Mutating a minibinder against the copper chaperone PCu(A)C

The target was the copper chaperone PCu(A)C from Hyphomicrobiales.

Target sequence: MLANFAVSCSLLAALSVPAFSEDAAGHHHGEAEHVSELGGVRIVHAWTRATEDEEALVFFELENGSDKTVTLIGGESEAASAVALVGIDFKGGEAKLVPLPQVPVKPGSELHLDPESLALQLTGLTAPLKQGDVVEVEVQLDLGHLDVDVEVEAADAKGHSHAGHSH

Starting binder sequence: NEEVEKAFERFKQIFYASADDDEEEIERRFDEAAKKAGGSKDGKLKAKLEAAREEFGDSFGKYLDPLLARLQ

Modelled complex:
């Protein structure tokens, strides 16, 4: 009878379904992204893909609003054994990660970490990353450290809410 | 090589963010290297990568060297 599956369905007031799929899909309720700042440097739109592997790539935008060159060096996270700054190359359609010592960012400029060029690589993850999780990463700059909340997106994601702009 | 060219083009935003010069100056130096090399499309791409390696090698040599090797 029931329609149980179906019923809650139609009905109902099910029409006013509390399990609002819309809100289940949302990453945030009021504000879309977390912003971390240090000394005029902002990190925004930090995200990674869900994974069951022991490795993940973290992407974000770093805005250097200071009057000095700021150098991205690496990171640290309790969610992982190590964090490294890596360039992303493709050979035969397969991504190859290349450790980089640092990336300087001149005053007034922006650096984009994205799946086709540059990332922070987490290795030795302590647990799988599930869509909707948040992973804290301490981003290491020459001027200091910045705690960044990284949103875990779908396993096939190409970006955060702004991904469409940074192809 | 098309794959190498795409990798170089994707990585350019990092050069623009890192260098003291603006994008136009960086691109002019790449274009000058390509014109000096002349010849084939791969030869021009190799010249651009060599110019990038010379200018940005301290930070990005480990990324650029494999790309250069693929353009033998």
């Amino acid at each position: 009878m029931l329609a149980n599956f179906a019923v809650s369905c139609s009905l109902l007031a099910a029409l006013s379904v509390p399990a609002f799929s819309e809100d289940a899909a949302g990453h945030h309720h009021g504000e879309a992204e977390h912003v971390s700042e240090l000394g005029g440097v902002r990190i925004v739109h930090a995200w990674t893909r869900a994974t069951e592997d022991e490795e993940a790539l973290v992407f974000f935008e770093l805005e250097n609003g200071s009057d000095k060159t700021v150098t991205l060096i690496g990171g640290e996270s309790e969610a992982a054994s190590a964090v490294a700054l890596v360039g992303i190359d493709f050979k035969g359609g397969e991504a190859k990660l290349v450790p980089l010592p640092q990336v300087p960012v001149k005053p007034g400029s922006e650096l984009h970490l994205d799946p086709e060029s540059l990332a922070l690589q987490l290795t030795g993850l302590t647990a799988p990353l599930k869509q909707g999780d948040v992973v804290e990463v301490e981003v290491q700059l020459d001027l200091g450290h910045l705690d960044v909340d990284v949103e875990v997106e779908a396993a096939d994601a190409k970006g955060h809410s702004h991904a469409g702009h940074s192809h | 090589n098309e794959e190498v060219e795409k990798a170089f083009e994707r990585f350019k935003q990092i050069f623009y963010a890192s260098a003291d010069d603006d994008e136009e100056e960086i691109e002019r130096r790449f274009d000058e290297a390509a014109k000096k090399a002349g010849g084939s499309k791969d030869g021009k791409l190799k010249a651009k990568l060599e110019a990038a390696r010379e200018e940005f090698g301290d930070s990005f040599g480990k990324y650029l060297d494999p790309l250069l090797a693929r353009l033998q």

All structures and effects on binding described here were computed by a structure prediction model, so they are plausible guesses rather than measurements.

The first step was L64I, in the binder's helix 3, and predicted binding was stronger than for the starting design. Neither leucine nor isoleucine kept a lasting contact with the target, so the contacts did not explain the gain. Moving the side chain's branch closer to the backbone may have adjusted packing within the binder. This variant became the baseline, the design on which further mutations were made and against which they were judged.

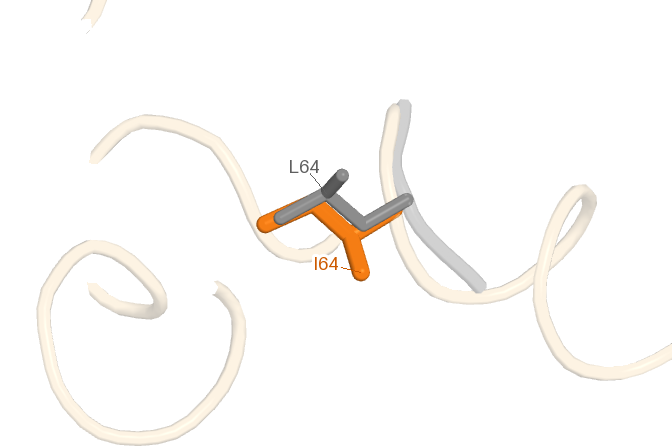
L64I, with the old side chain gray and the new one orange; target residues, blue in the close-ups, are too distant to appear here. Dashes in these pictures mark polar contacts in a single prediction; some don't hold up in repeat predictions, and the text doesn't count them.

With S59I, also in helix 3, computed binding went down sharply. Ser59 had hydrogen-bonded to the target's Gln102, whereas isoleucine, which has no polar side-chain group, could only rest against Gln102 and Pro104. Some new packing appeared elsewhere, but the binder's Glu3 lost its bond to the backbone of target Gly93, and its Tyr63 stopped packing against target Ile88. The added nonpolar contact apparently did not make up for these losses, and Ser59 stayed.

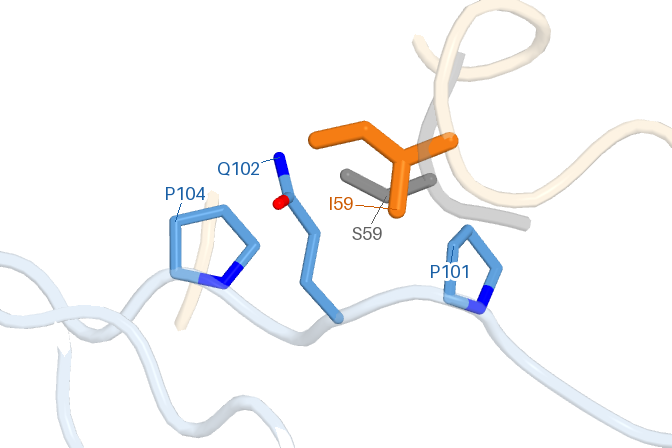
S59I beside the target's Pro101, Gln102 and Pro104.

Next came I14V+A19S, which improved predicted binding. In helix 1, Ile14 had lain against the target's Leu111 and Leu118, and the smaller valine kept only Leu111. Position 19, in the following loop, just grazed target Lys106 as either alanine or serine. The binder's Tyr63 also gained contact with target Val98, so the binder may have settled a little differently. Neither mutation could be credited alone, and both entered the baseline.

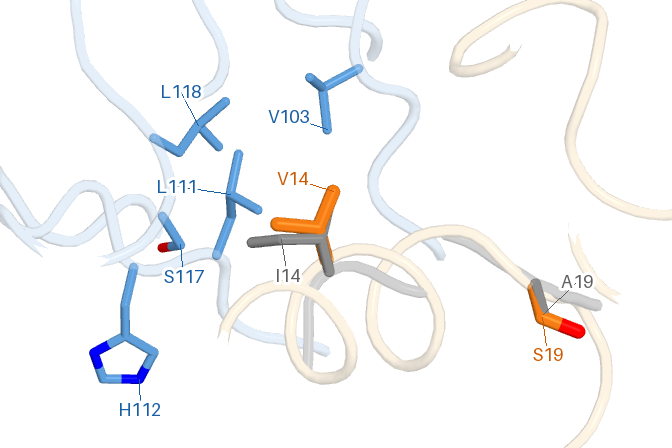
I14V+A19S, with the target's Val103, Leu111, His112, Ser117 and Leu118.

Y63L, in helix 3, made predicted binding weaker. The tyrosine had spread across the target's Gly87, Ile88, Asp89 and Val98 and hydrogen-bonded to the backbone of Ile88. Leucine reached only Gly87 and Val98 and made no such bond. A glycine in a strand leaves the backbone exposed, which probably suited a flat ring with a hydroxyl better than a short, branched side chain. The baseline kept Tyr63.

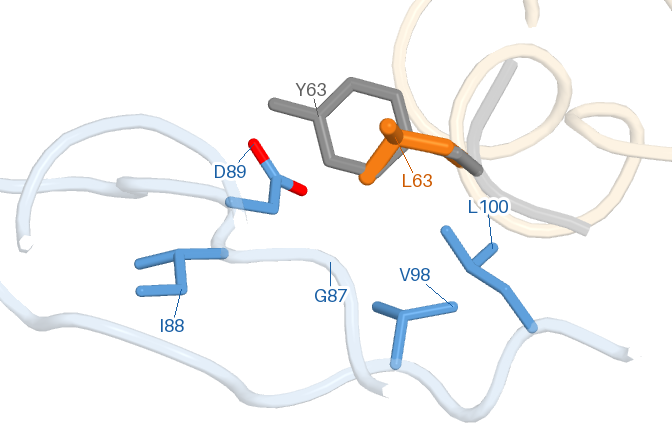
Y63L near the target's Gly87, Ile88, Asp89 and Val98.

The following step, F60V, greatly reduced predicted binding. From helix 3, Phe60 had pressed against the target's Leu100 and Val103, and with valine there the binder could no longer be placed reliably on the target. Valine is also hydrophobic, so the likely problem was that it lacked the reach and area to cover this patch. The mutation was dropped.

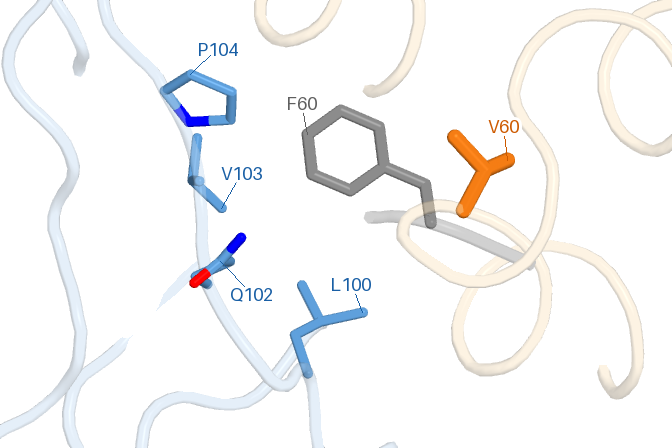
F60V with the target's Leu100, Gln102, Val103 and Pro104.

For Q13F+S18E, both in helix 1, computed binding fell a long way. Gln13 had lain against the target's His112 and hydrogen-bonded to its backbone and to Ser117. Ser18 had touched target Pro104 and bonded to its backbone. The variant had no dependable binding position. Phenylalanine cannot make glutamine's hydrogen bonds, and a charged glutamate cannot donate one as serine does, so either mutation could have been responsible. Neither was kept.

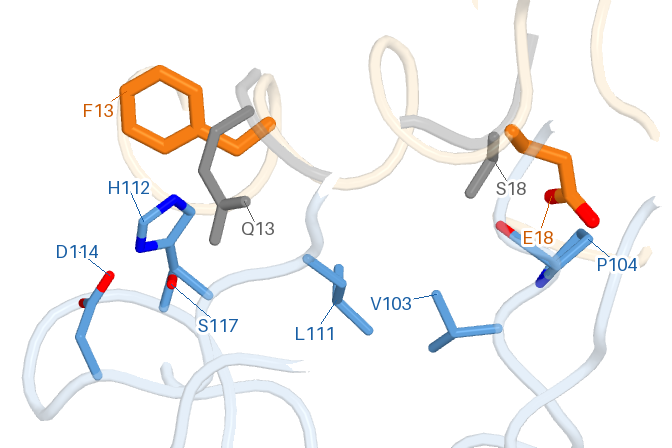
Q13F+S18E overlaid on the baseline pose, near the target's Pro104, His112 and Ser117.

S18W+Y63T gave much weaker predicted binding. It put a bulky ring where the binder's small Ser18 had met target Pro104, and a short side chain where Tyr63 had covered the target strand from Gly87 to Asp89. The modelled complex was too uncertain to show new contacts. Y63L had already suggested a cost for losing the tyrosine, but any crowding by tryptophan could not be separated from that. The baseline stood.

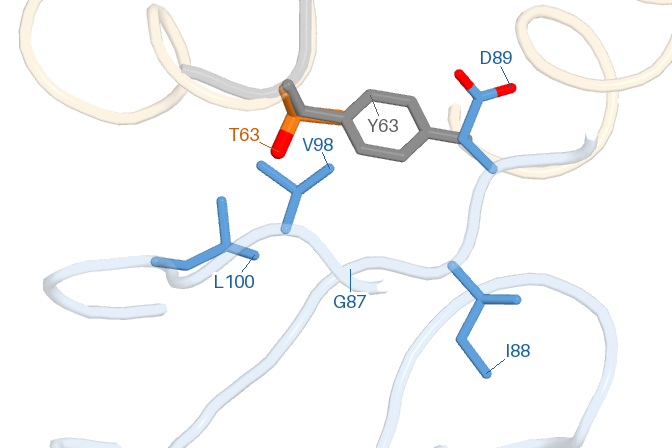
Y63T from S18W+Y63T, overlaid on the baseline pose by the target's Gly87, Ile88, Asp89 and Val98.

After F11Q, in helix 1, computed binding dropped steeply. Phe11 had packed against the target's Leu100 and Ser117, and the glutamine variant found no convincing placement. The binder's Phe11 and Phe60 both touched target Leu100 from different helices, so a polar amide plausibly broke up a shared hydrophobic surface. Phe11 was retained.

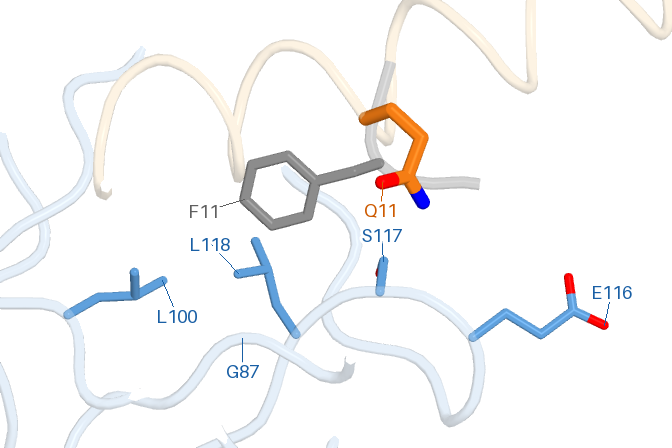
F11Q among the target's Leu100, Glu116, Ser117 and Leu118.

The mutation A17W left predicted binding far weaker. Ala17, near the end of helix 1, had formed a backbone-to-backbone hydrogen bond with the target's Lys106. Such a bond requires the main chains to approach closely, and tryptophan was probably too large to allow it, although the variant's pose was too doubtful to confirm a clash. Alanine stayed.

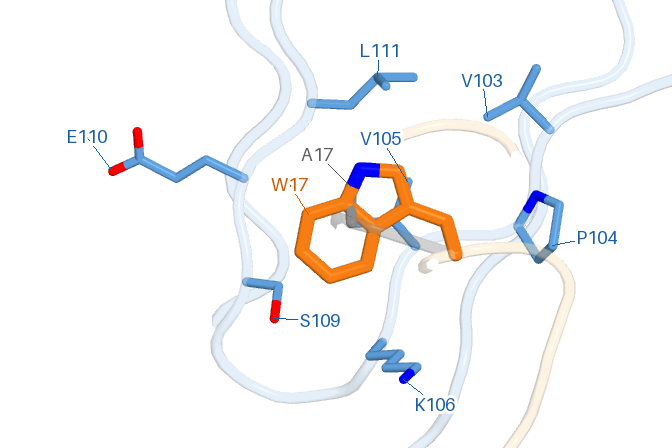
A17W next to the target's Pro104, Val105, Lys106 and Leu111.

With Y16Q+Y63N, predicted binding was heavily reduced. Tyr16, in helix 1, had bonded to target Lys106 through its backbone, which glutamine could in principle also do. Asparagine at binder position 63, however, could hardly span the surface that tyrosine had covered between target Gly87, Asp89 and Val98. That made Y63N the likelier cause, though no trustworthy pose emerged and the mutations were not separated. Both were discarded.

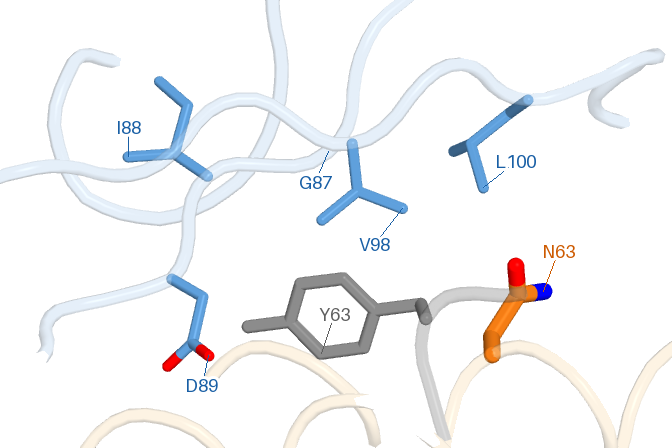
Y63N from Y16Q+Y63N, overlaid on the baseline pose by the target's Gly87, Ile88, Asp89 and Val98.

The next step was S59N, and computed binding went up. Asparagine preserved the hydrogen bond to the target's Gln102, while the binder's Val14 shifted its packing from target Leu111 to Val103. Set beside S59I, this suggested that position 59 benefited from a polar partner for Gln102, with the longer amide perhaps offering better geometry than serine's hydroxyl. S59N joined the baseline.

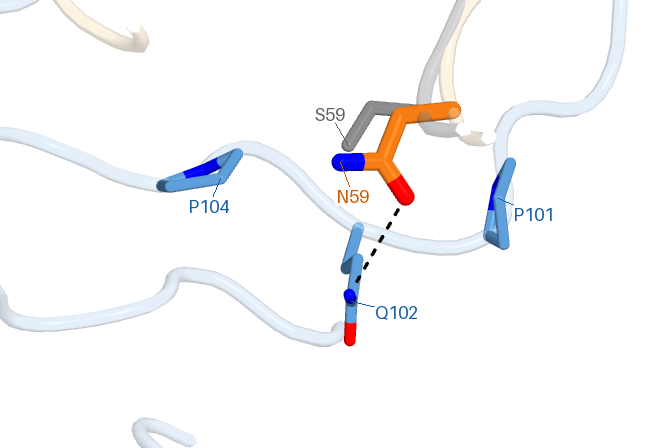
S59N beside the target's Pro101, Gln102 and Pro104.

K62P, in helix 3, left predicted binding essentially unchanged. Lysine and proline each only brushed the target's Val98 and Pro99, and the binder's Asn59 added some packing against target Gln102. Proline often disrupts a helix, but the model seemed to tolerate it at this peripheral spot. With no clear gain, the baseline kept Lys62.

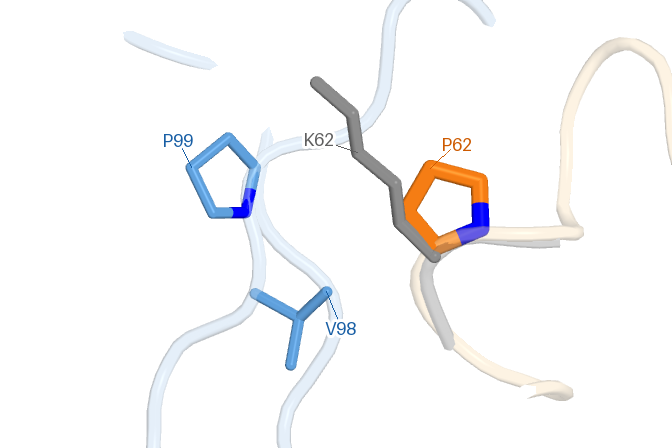
K62P near the target's Val98 and Pro99.

R10H, in helix 1, sent computed binding far down. Arg10 had lain against the target's loop residue Glu116 and formed a salt bridge with it. Histidine is shorter and mostly uncharged at neutral pH, so it probably could not maintain that pairing, and the variant had no well-defined position on the target. Arg10 remained.

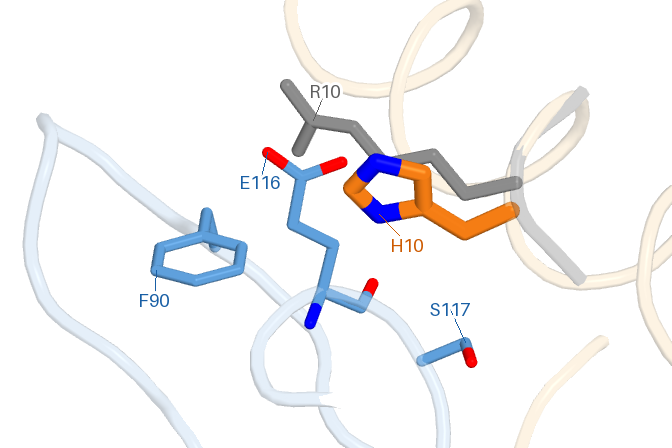
R10H overlaid on the baseline pose, with the target's Phe90, Glu116 and Ser117.

For A7N+D22P, predicted binding was much weaker. Ala7, in helix 1, had made only glancing contact with target Asp89, as had Asp22, in the loop, with target Lys106. These slight contacts did not explain why the binder could no longer be placed with confidence. One possibility was that proline reshaped the loop that held Lys106 through backbone hydrogen bonds. The pair was set aside.

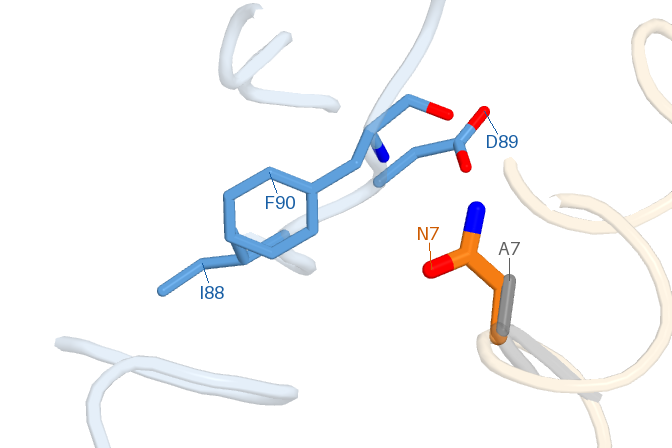
A7N from A7N+D22P, overlaid on the baseline pose by the target's Ile88, Asp89 and Phe90.

With A7N+Y16Q, computed binding stayed about level. Unlike alanine, Asn7 hydrogen-bonded to the target's Asp89 and to the backbone of Phe90, and it also packed against Phe90. Gln16 kept the backbone bond to target Lys106. Some packing was gained elsewhere, but the binder's Ser19 lost its backbone bond to Lys106, and Tyr63 lost its contact with target Gly87 and its bond to Ile88. Gains and losses may have cancelled, and the baseline did not change. Since both mutations were tolerated here, suspicion for the earlier pairs fell more on D22P and Y63N, though neither was tested alone.

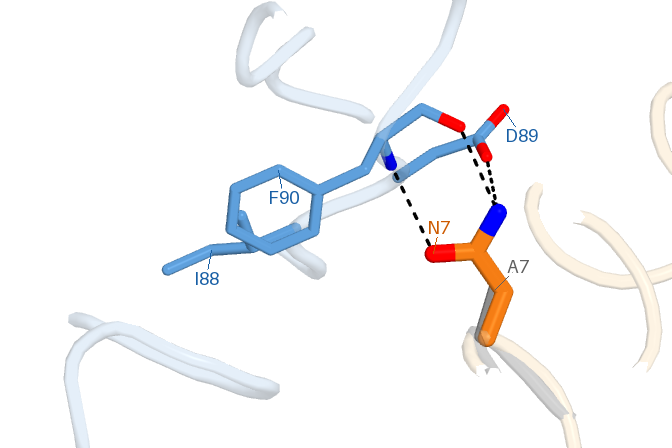
A7N from A7N+Y16Q, with the target's Ile88, Asp89 and Phe90.

R10H+L67M reduced predicted binding severely. It again removed the arginine that paired with target Glu116, and it replaced Leu67 in helix 3, which had scarcely reached target Asp89. No reliable complex was predicted. R10H alone had been enough for a large loss, so the step showed only that methionine did not rescue it. Neither mutation was carried forward.

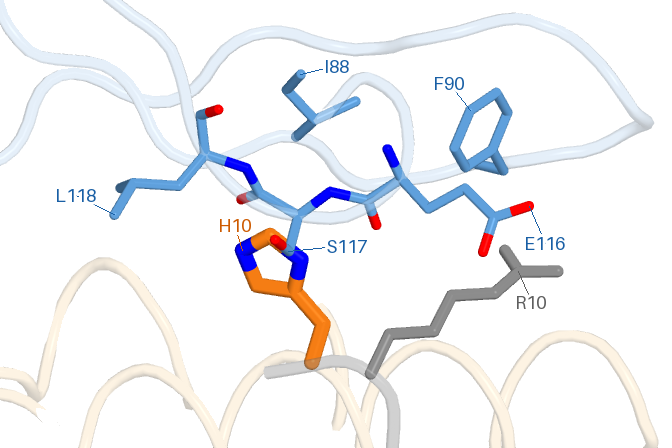
R10H from R10H+L67M, overlaid on the baseline pose near the target's Phe90, Glu116 and Ser117.

Under Q13G+A17H, computed binding declined greatly. Glycine gave up Gln13's contacts with the target's His112 and Ser117, and it may also have loosened helix 1. His17 packed against target Pro104 and Val105 and bonded to the backbone of Glu110, but the main-chain bond to Lys106 was gone. As with A17W, a larger side chain seemed to hinder the close approach, although the blame could not be divided between the mutations. The baseline was left as it was.

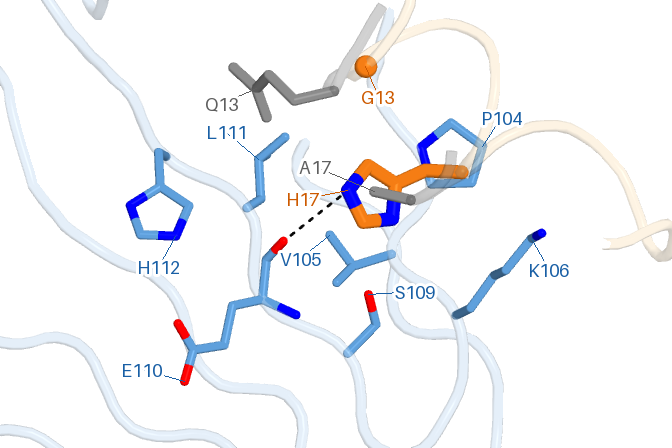
Q13G+A17H with the target's Pro104, Val105, Lys106, Glu110 and His112.

E3R+F60M made predicted binding far weaker. Glu3, early in helix 1, had rested against the target's Lys91 and hydrogen-bonded to the backbone of Gly92 and Gly93. Arginine, a hydrogen-bond donor with the same charge as Lys91, merely skimmed Gly93. At binder position 60, methionine kept only faint contact with target Leu100 and none with Val103, and the binder's Ser19 also lost its bond to target Lys106. Either mutation could have caused the decline, and neither was adopted.

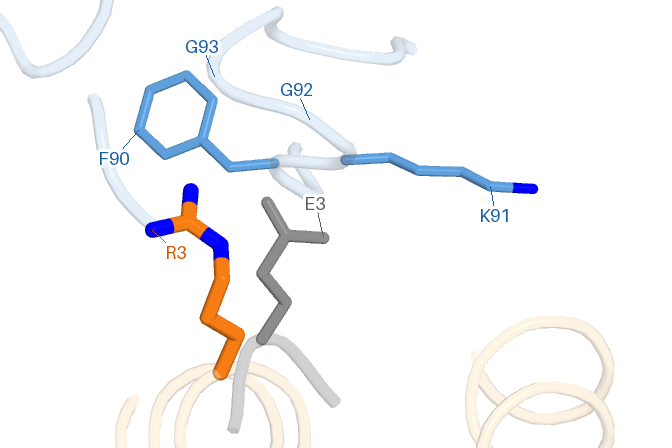
E3R from E3R+F60M, by the target's Phe90, Lys91, Gly92 and Gly93.

The best design overall carried I14V+A19S+S59N+L64I. Its predicted binding was much stronger than that of the starting design, and its interface was modelled with confidence.

Final binder sequence: NEEVEKAFERFKQVFYASSDDDEEEIERRFDEAAKKAGGSKDGKLKAKLEAAREEFGDNFGKYIDPLLARLQ

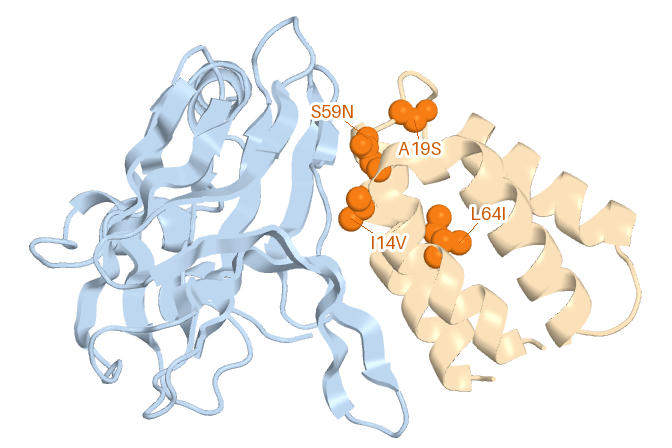
The whole final complex, with the target pale blue, the binder pale orange and the side chains that differ from the start as orange spheres.

Taken together, the predictions favored a binder that brought aromatic side chains to the target's hydrophobic surface. The binder's Phe11 and Phe60 met target Leu100, with Phe60 and the smaller Val14 covering target Val103. Its Tyr63 lay over target Gly87 to Asp89 and Val98 while bonding to the strand's backbone. Every variant that removed one of these rings was predicted to bind more weakly.

Around that center, the predictions favored matched polar partners: glutamate at binder position 3 for the target's Lys91 to Gly93, arginine at 10 for Glu116, glutamine at 13 for His112 and Ser117, and asparagine at 59 for Gln102. They also favored small residues at binder positions 17 and 18, where the end of helix 1 and the following loop held target Lys106 through the binder's backbone. The evidence for positions 3, 13 and 18 came only from paired mutations, and the binder's Arg70, which formed a salt bridge with target Asp89, was never varied.

The predictions argued against shrinking the central aromatics or making them polar, removing the charge at binder position 10, adding bulk at 17, and trading the hydrogen bond at 59 for nonpolar contact. The predicted gains came from modest substitutions that left the main contacts in place.